Target, a DUF7848 domain-containing protein from Streptomyces: MGPRGGARRATYRFREYTIGLDRRPQAEPHSFTMQCADCGDHSAPHGSGEGGTEWAVAHLKAHPGHLAYREIITRPYRFEPGVWR

Starting binder, a 117-residue nanobody (VHH), numbered sequentially along its chain: QVQLVESGGGLVQSGDSLRLSCTASGRTSSIDSMGWYRQAPGKRRELVADITKGGSIAYADSVKGRFTISRDNTKDTVYLQMNSLKPEDTAVYYCNAFIIRPAVHYWGKGTQVTVSS

The site centres on the target's Cys39 to His46 loop, with strand residues Ser31, Thr33, Gln35, Ile72 and Thr74, a second loop around Pro29, and helical Trp55. The nanobody's CDR2 lies along the first loop, CDR3 reaches the strands, and framework residues gather around Pro29. Every structure and binding outcome here is computed, and nothing is measured. Each design is built on and compared with the template, meaning the best design so far.

Is G54Y with S56T expected to be affinity-enhancing or affinity-reducing?

Prediction: Enhancing, and this design becomes the template. In CDR2, Gly54 makes no steady contact, whereas Tyr54 rests against the target's Asp41 and His42. Thr56, like the serine before it, only grazes the target, and binder Ala58 loses contact with His46. The added ring surface is a plausible source of the gain, but the mutations are not tested separately.

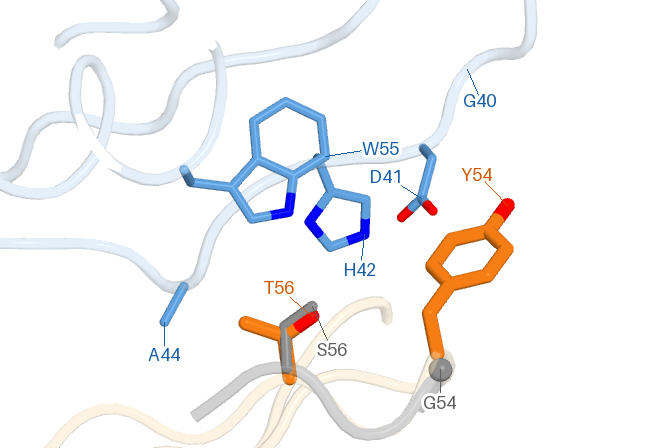
G54Y and S56T near target Asp41, His42 and Trp55, with old side chains gray, new ones orange and target residues blue. In every panel, a dashed line is a polar contact in that particular model; the text counts only contacts that most of the models share.

Is the S33V variant predicted to strengthen or weaken binding?

Prediction: To weaken it greatly. The binder's Ser33, in CDR1, only brushes target Pro45, yet with valine the complex cannot be modelled reliably. So light a contact does not explain the drop. The serine's small size or its hydroxyl may help shape the binding surface.

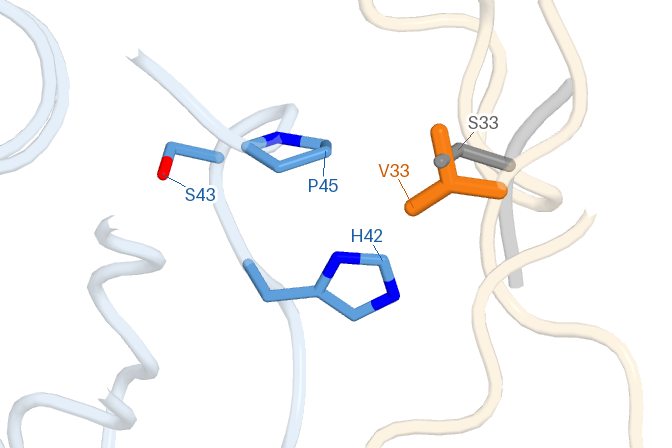
S33V with target His42, Ser43 and Pro45.

Is predicted binding lost with H105G?

Prediction: Yes, it declines sharply. His105 in CDR3 hydrogen-bonds to the target's Ser31 and leans on Pro45, while the glycine design has no dependable bound arrangement. Removing the side chain probably forfeits both interactions and may loosen the loop.

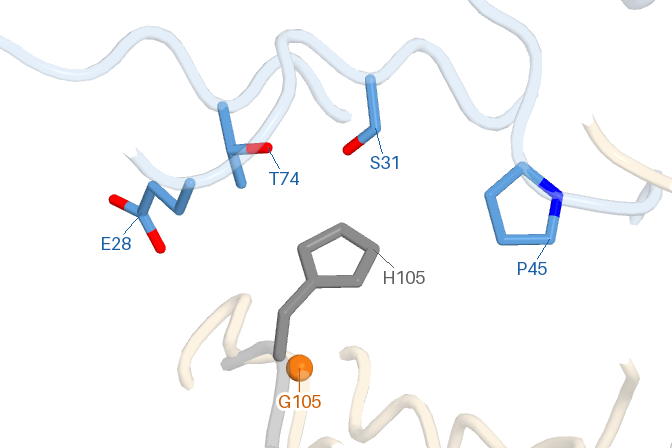
H105G with target Ser31, Pro45 and Thr74.

What is the call on A103L: keep, cut or indifferent?

Prediction: Cut; modelled binding is far worse. Ala103 in CDR3 sits at the fringe of the target's Ile72 and Thr74. Leucine might seem a natural partner for isoleucine, but no trustworthy complex emerges. The larger side chain may disturb how the loop settles, though the contacts cannot confirm this.

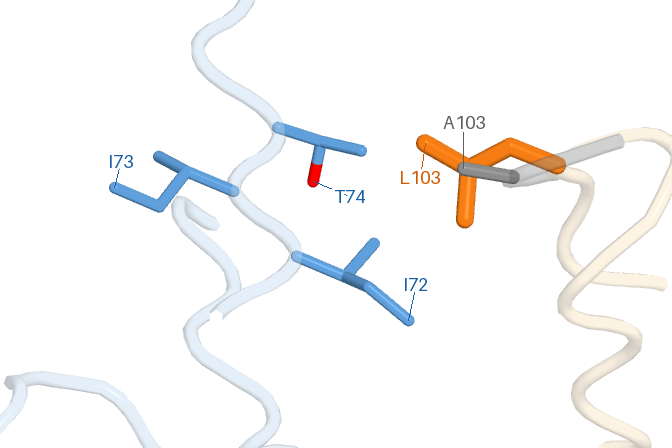
A103L with target Ile72, Ile73 and Thr74.

After Y54L, does predicted binding go down?

Prediction: No, it stays about level, and the template keeps Tyr54. Leucine still packs against the target's Asp41 but gives up the tyrosine's contact with His42. This suggests that neither an aromatic ring nor that particular contact is essential at this CDR2 position.

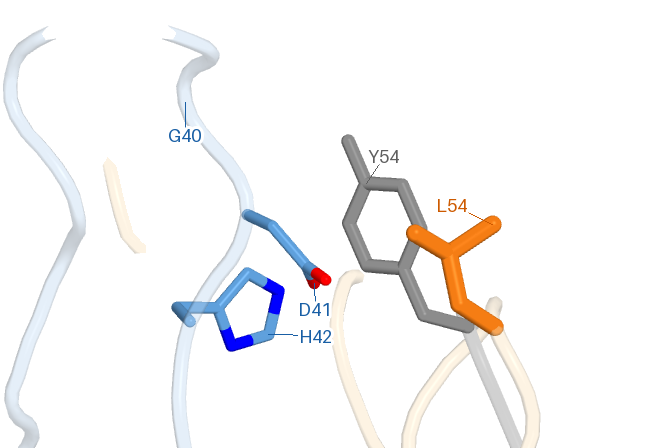
Y54L with target Gly40, Asp41 and His42.

Is S33A with T56V expected to enhance or reduce affinity?

Prediction: To reduce it greatly, with no reliable placement of the binder. Each mutation removes a hydroxyl that makes little contact: binder Ser33 is near target Pro45, and Thr56 near His42, Ala44 and Trp55. The loss cannot be assigned to either. Still, alanine and valine at 33 both accompany steep drops, hinting that the serine's polarity matters.

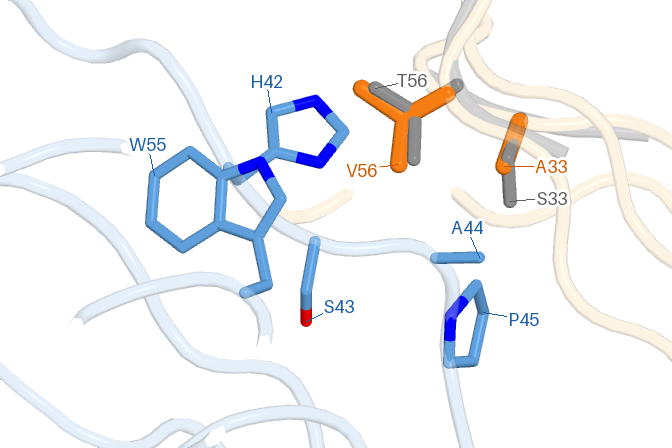
S33A and T56V with target His42, Ala44, Pro45 and Trp55.

Is the variant carrying Y54S and A103Q predicted to strengthen or weaken binding?

Prediction: To weaken it. Ser54 trades the tyrosine's packing for a hydrogen bond to target Asp41. Gln103 reaches further than alanine, touching Ile72 and hydrogen-bonding to Thr74 and the Ile73 backbone, while binder Trp107 loses contact with Glu28. The new bonds may not repay the lost packing and the cost of stripping water from polar groups.

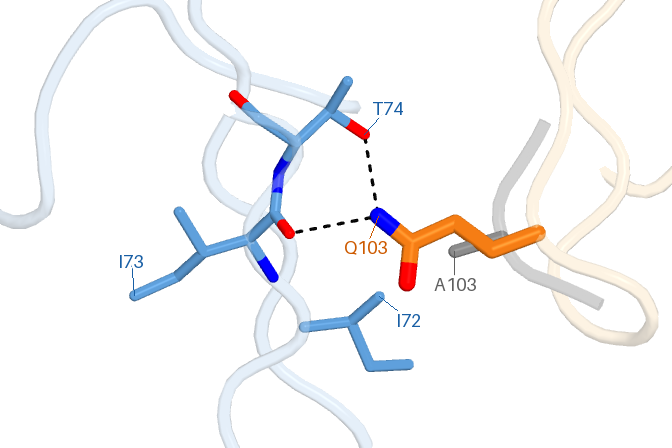
A103Q with target Ile72, Ile73 and Thr74.

Is predicted binding lost with F98W?

Prediction: No, it is gained, and Trp98 enters the template. Phe98 in CDR3 packs against the target's Thr33 and Pro45. Tryptophan keeps those contacts, extends to Ile72 and Thr74, and adds a hydrogen bond to Thr33. Its broad ring and NH group seem well suited to this partly greasy, partly polar surface. A close approach between binder Arg101 and target Arg70, both positive, also disappears.

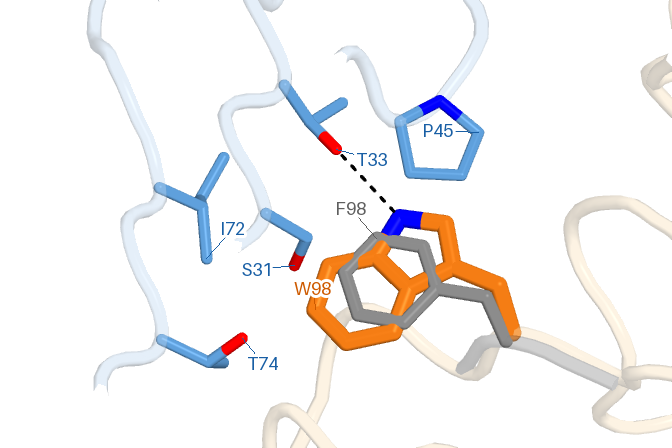
F98W with target Thr33, Pro45, Ile72 and Thr74.

What is the call on W98I: keep, cut or indifferent?

Prediction: Cut; computed binding falls steeply, and the binder's position becomes uncertain. Isoleucine is hydrophobic, but it cannot supply the hydrogen bond to target Thr33 and is probably too short to span Pro45, Ile72 and Thr74. Size and shape appear to count here as well as greasiness.

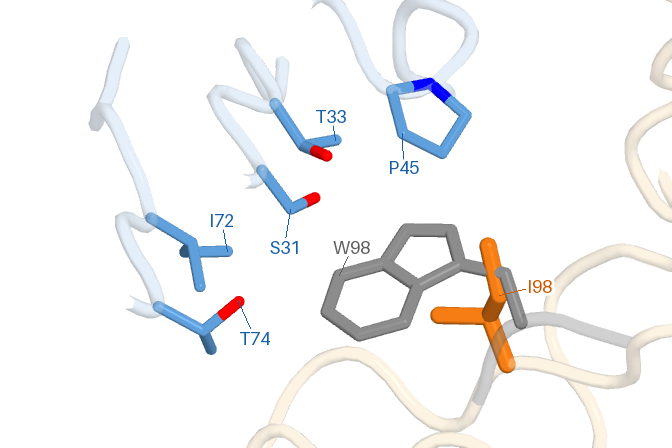
W98I with target Thr33, Pro45, Ile72 and Thr74.

After Y54N and I100A together, does predicted binding go down?

Prediction: Yes, a long way, and no convincing complex forms. In the template, Tyr54 covers the target's Gly40, Asp41 and His42, while Ile100 in CDR3 lies between His42 and Ile72. Shrinking both probably strips away much of the packing around His42, although this design alone cannot separate their effects.

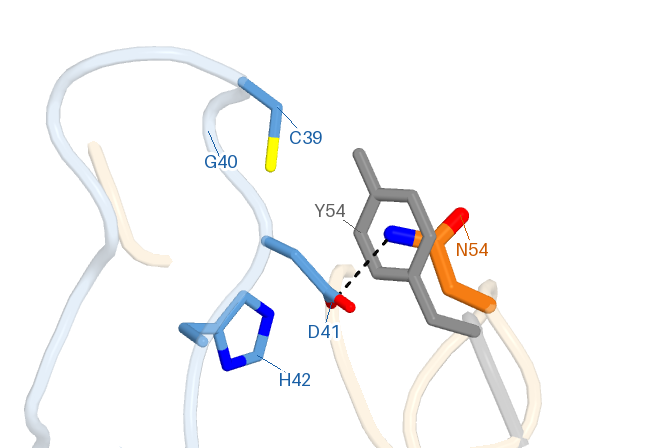
Y54N with target Gly40, Asp41 and His42.

Is A58K with W98L expected to be affinity-enhancing or affinity-reducing?

Prediction: Strongly reducing. Lys58 in CDR2 packs on the target's Ala44 and His46, which alanine only skims, and binder Ile100 picks up Gln35. Leu98, however, holds only Pro45, losing the strand contacts and the hydrogen bond to Thr33. Given the isoleucine result, losing tryptophan is the likelier cause, though the lysine may contribute.

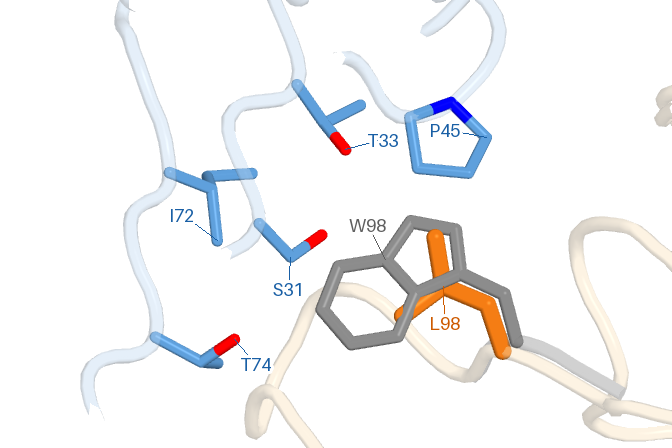
W98L with target Thr33, Pro45, Ile72 and Thr74.

Is the variant carrying T52D and Y54H predicted to strengthen or weaken binding?

Prediction: To weaken it greatly, leaving no dependable model of the complex. In the template, CDR2 residue Thr52 packs against target His42, and Tyr54 covers Gly40 to His42. Aspartate brings a negative charge near the target's Asp41, which may be unfavorable, but the histidine's share of the loss is unknown.

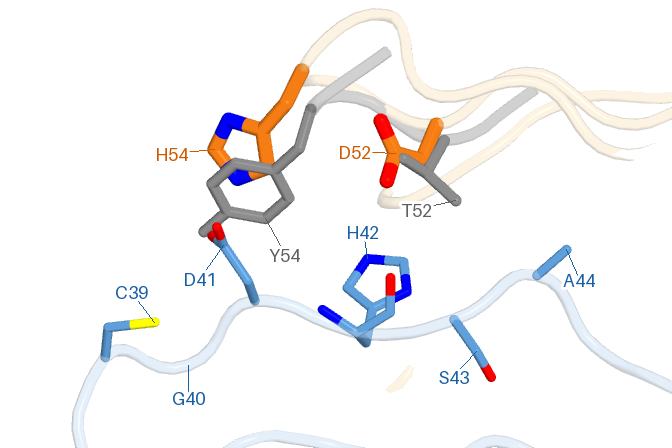
T52D and Y54H with target Gly40, Asp41, His42 and Ala44.

Is predicted binding lost with D50A and T56N?

Prediction: No, it is gained, and both CDR2 mutations join the template. Where Thr56 makes only glancing contact, Asn56 hydrogen-bonds to the target's Asp41, Trp55 and His42 backbone, and packs against Trp55. Ala50 keeps the aspartate's contact with Pro45, while binder Thr52 takes over Ala44 and His105 leaves Pro45. An amide that both donates and accepts hydrogen bonds may help, as may removing a charge from a nonpolar patch; neither is isolated.

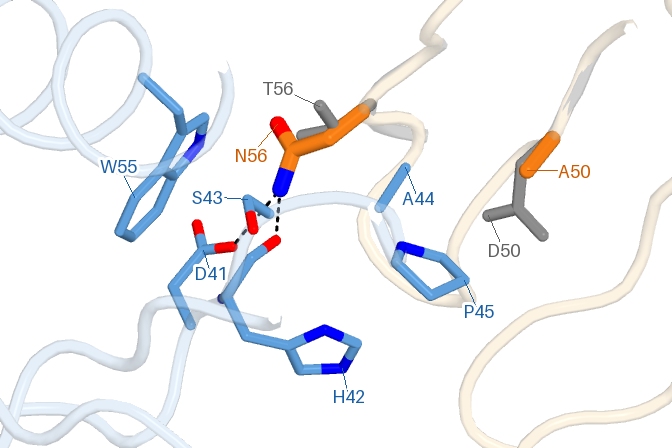
D50A and T56N with target Asp41, His42, Pro45 and Trp55.

What is the call on Y54R with I100Y: keep, cut or indifferent?

Prediction: Cut; modelled binding is much worse. Arg54 forms a salt bridge with target Asp41 but leaves Gly40 and His42. Tyr100 keeps Ile72 and hydrogen-bonds to Gln35, yet also leaves His42. CDR2 and nearby Leu47 gain contacts at Ser43 and His46, while Trp98 loses Ile72 and its bond to Thr33, and framework Arg45 loses Pro29. The binder seems to shift, giving up central contacts for peripheral ones.

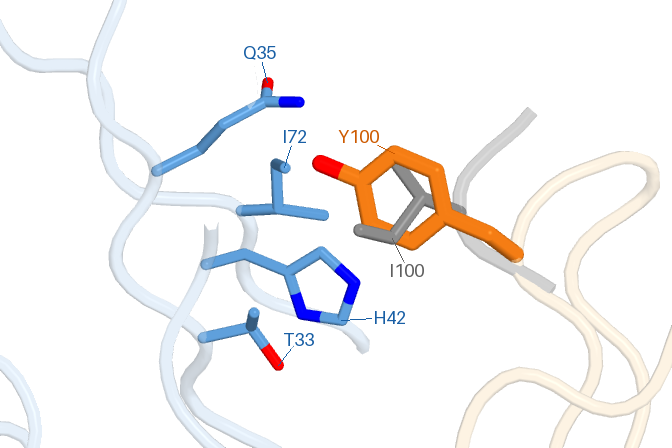
I100Y with target Thr33, Gln35, His42 and Ile72.

After T52S and Y54N together, does predicted binding go down?

Prediction: No, it stays about level, and the template is unchanged. Ser52 only brushes the target's His42 and Ala44, where threonine packs, and Asn54 confines itself to Asp41, adding a hydrogen bond. New contacts at Ser43 and His46 may compensate, though binder His105 packs less against Ser31. Since Asn54 is tolerated here, I100A becomes the likelier cause of the earlier loss, with the caveat that the templates differ.

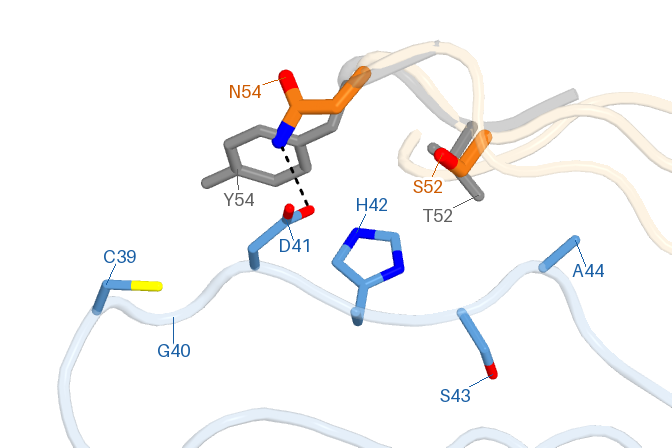
T52S and Y54N with target Asp41, His42, Ser43 and Ala44.

Is D32R with H105Q expected to enhance or reduce affinity?

Prediction: To reduce it greatly. In CDR1, Asp32 hardly reaches target His42, whereas Arg32 packs against it and hydrogen-bonds to it and to the Gly40 backbone. Gln105 loses the histidine's hold on Ser31 and just grazes Thr74. Despite added CDR2 contacts at Ser43 and His46, Trp98 loses Pro45, Thr74 and its bond to Thr33. Together with H105G, this suggests that His105 helps seat CDR3, though the arginine could also displace it.

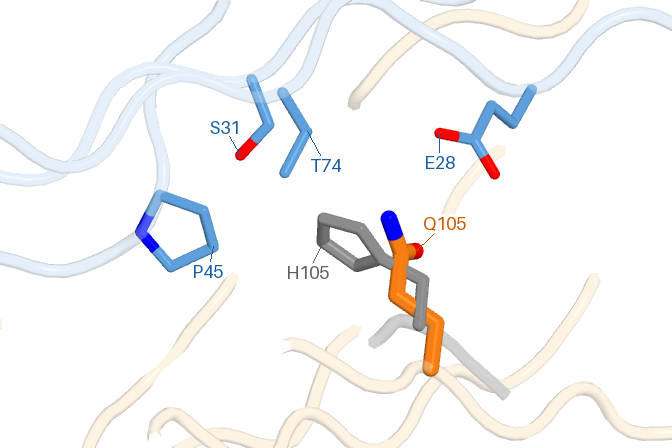
H105Q with target Ser31, Pro45 and Thr74.

The best design overall differs from the start by D50A, G54Y, S56N and F98W. Its predicted binding is far better, and its interface is modelled with confidence.

Final sequence: QVQLVESGGGLVQSGDSLRLSCTASGRTSSIDSMGWYRQAPGKRRELVAAITKYGNIAYADSVKGRFTISRDNTKDTVYLQMNSLKPEDTAVYYCNAWIIRPAVHYWGKGTQVTVSS

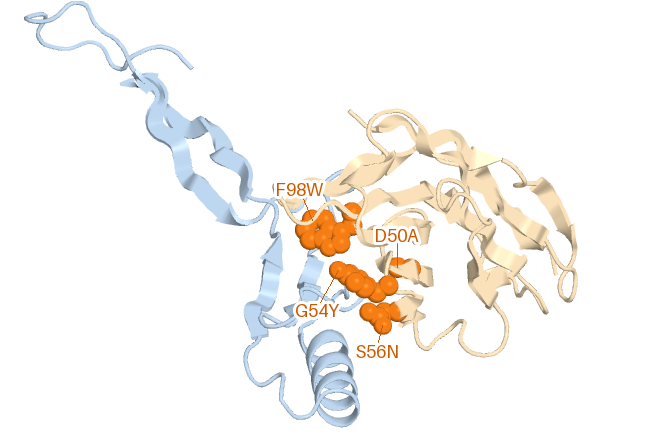
The whole final complex, with the target pale blue, the binder pale orange and side chains that differ from the start as orange spheres.

The predictions favor a binder that grips both the target's strands and its Gly40 to Pro45 loop. In CDR3, that means a broad aromatic at 98, best as tryptophan, spanning Thr33, Pro45, Ile72 and Thr74; a branched hydrophobic Ile100 between His42 and Ile72; and His105 hydrogen-bonding to Ser31. In CDR2, they favor a small uncharged Ala50 against Pro45, paired with an amide at 56 that links Asp41, His42 and Trp55. Position 52 suits threonine or serine, and 54 is more forgiving, accepting tyrosine, leucine or, alongside Ser52, asparagine against Asp41. Framework Tyr37, Arg45 and Trp107 cradle Pro29, and Gln39 bonds to the Pro25 backbone, although these positions are never varied.

The predictions disfavor aliphatic residues at 98, replacing binder Ser33 or His105, and enlarging Ala103. Aspartate at 52 and alanine or tyrosine at 100 are also suspect, on evidence from paired mutations only. New hydrogen bonds or salt bridges are not expected to help when they come at the cost of the contacts around Trp98.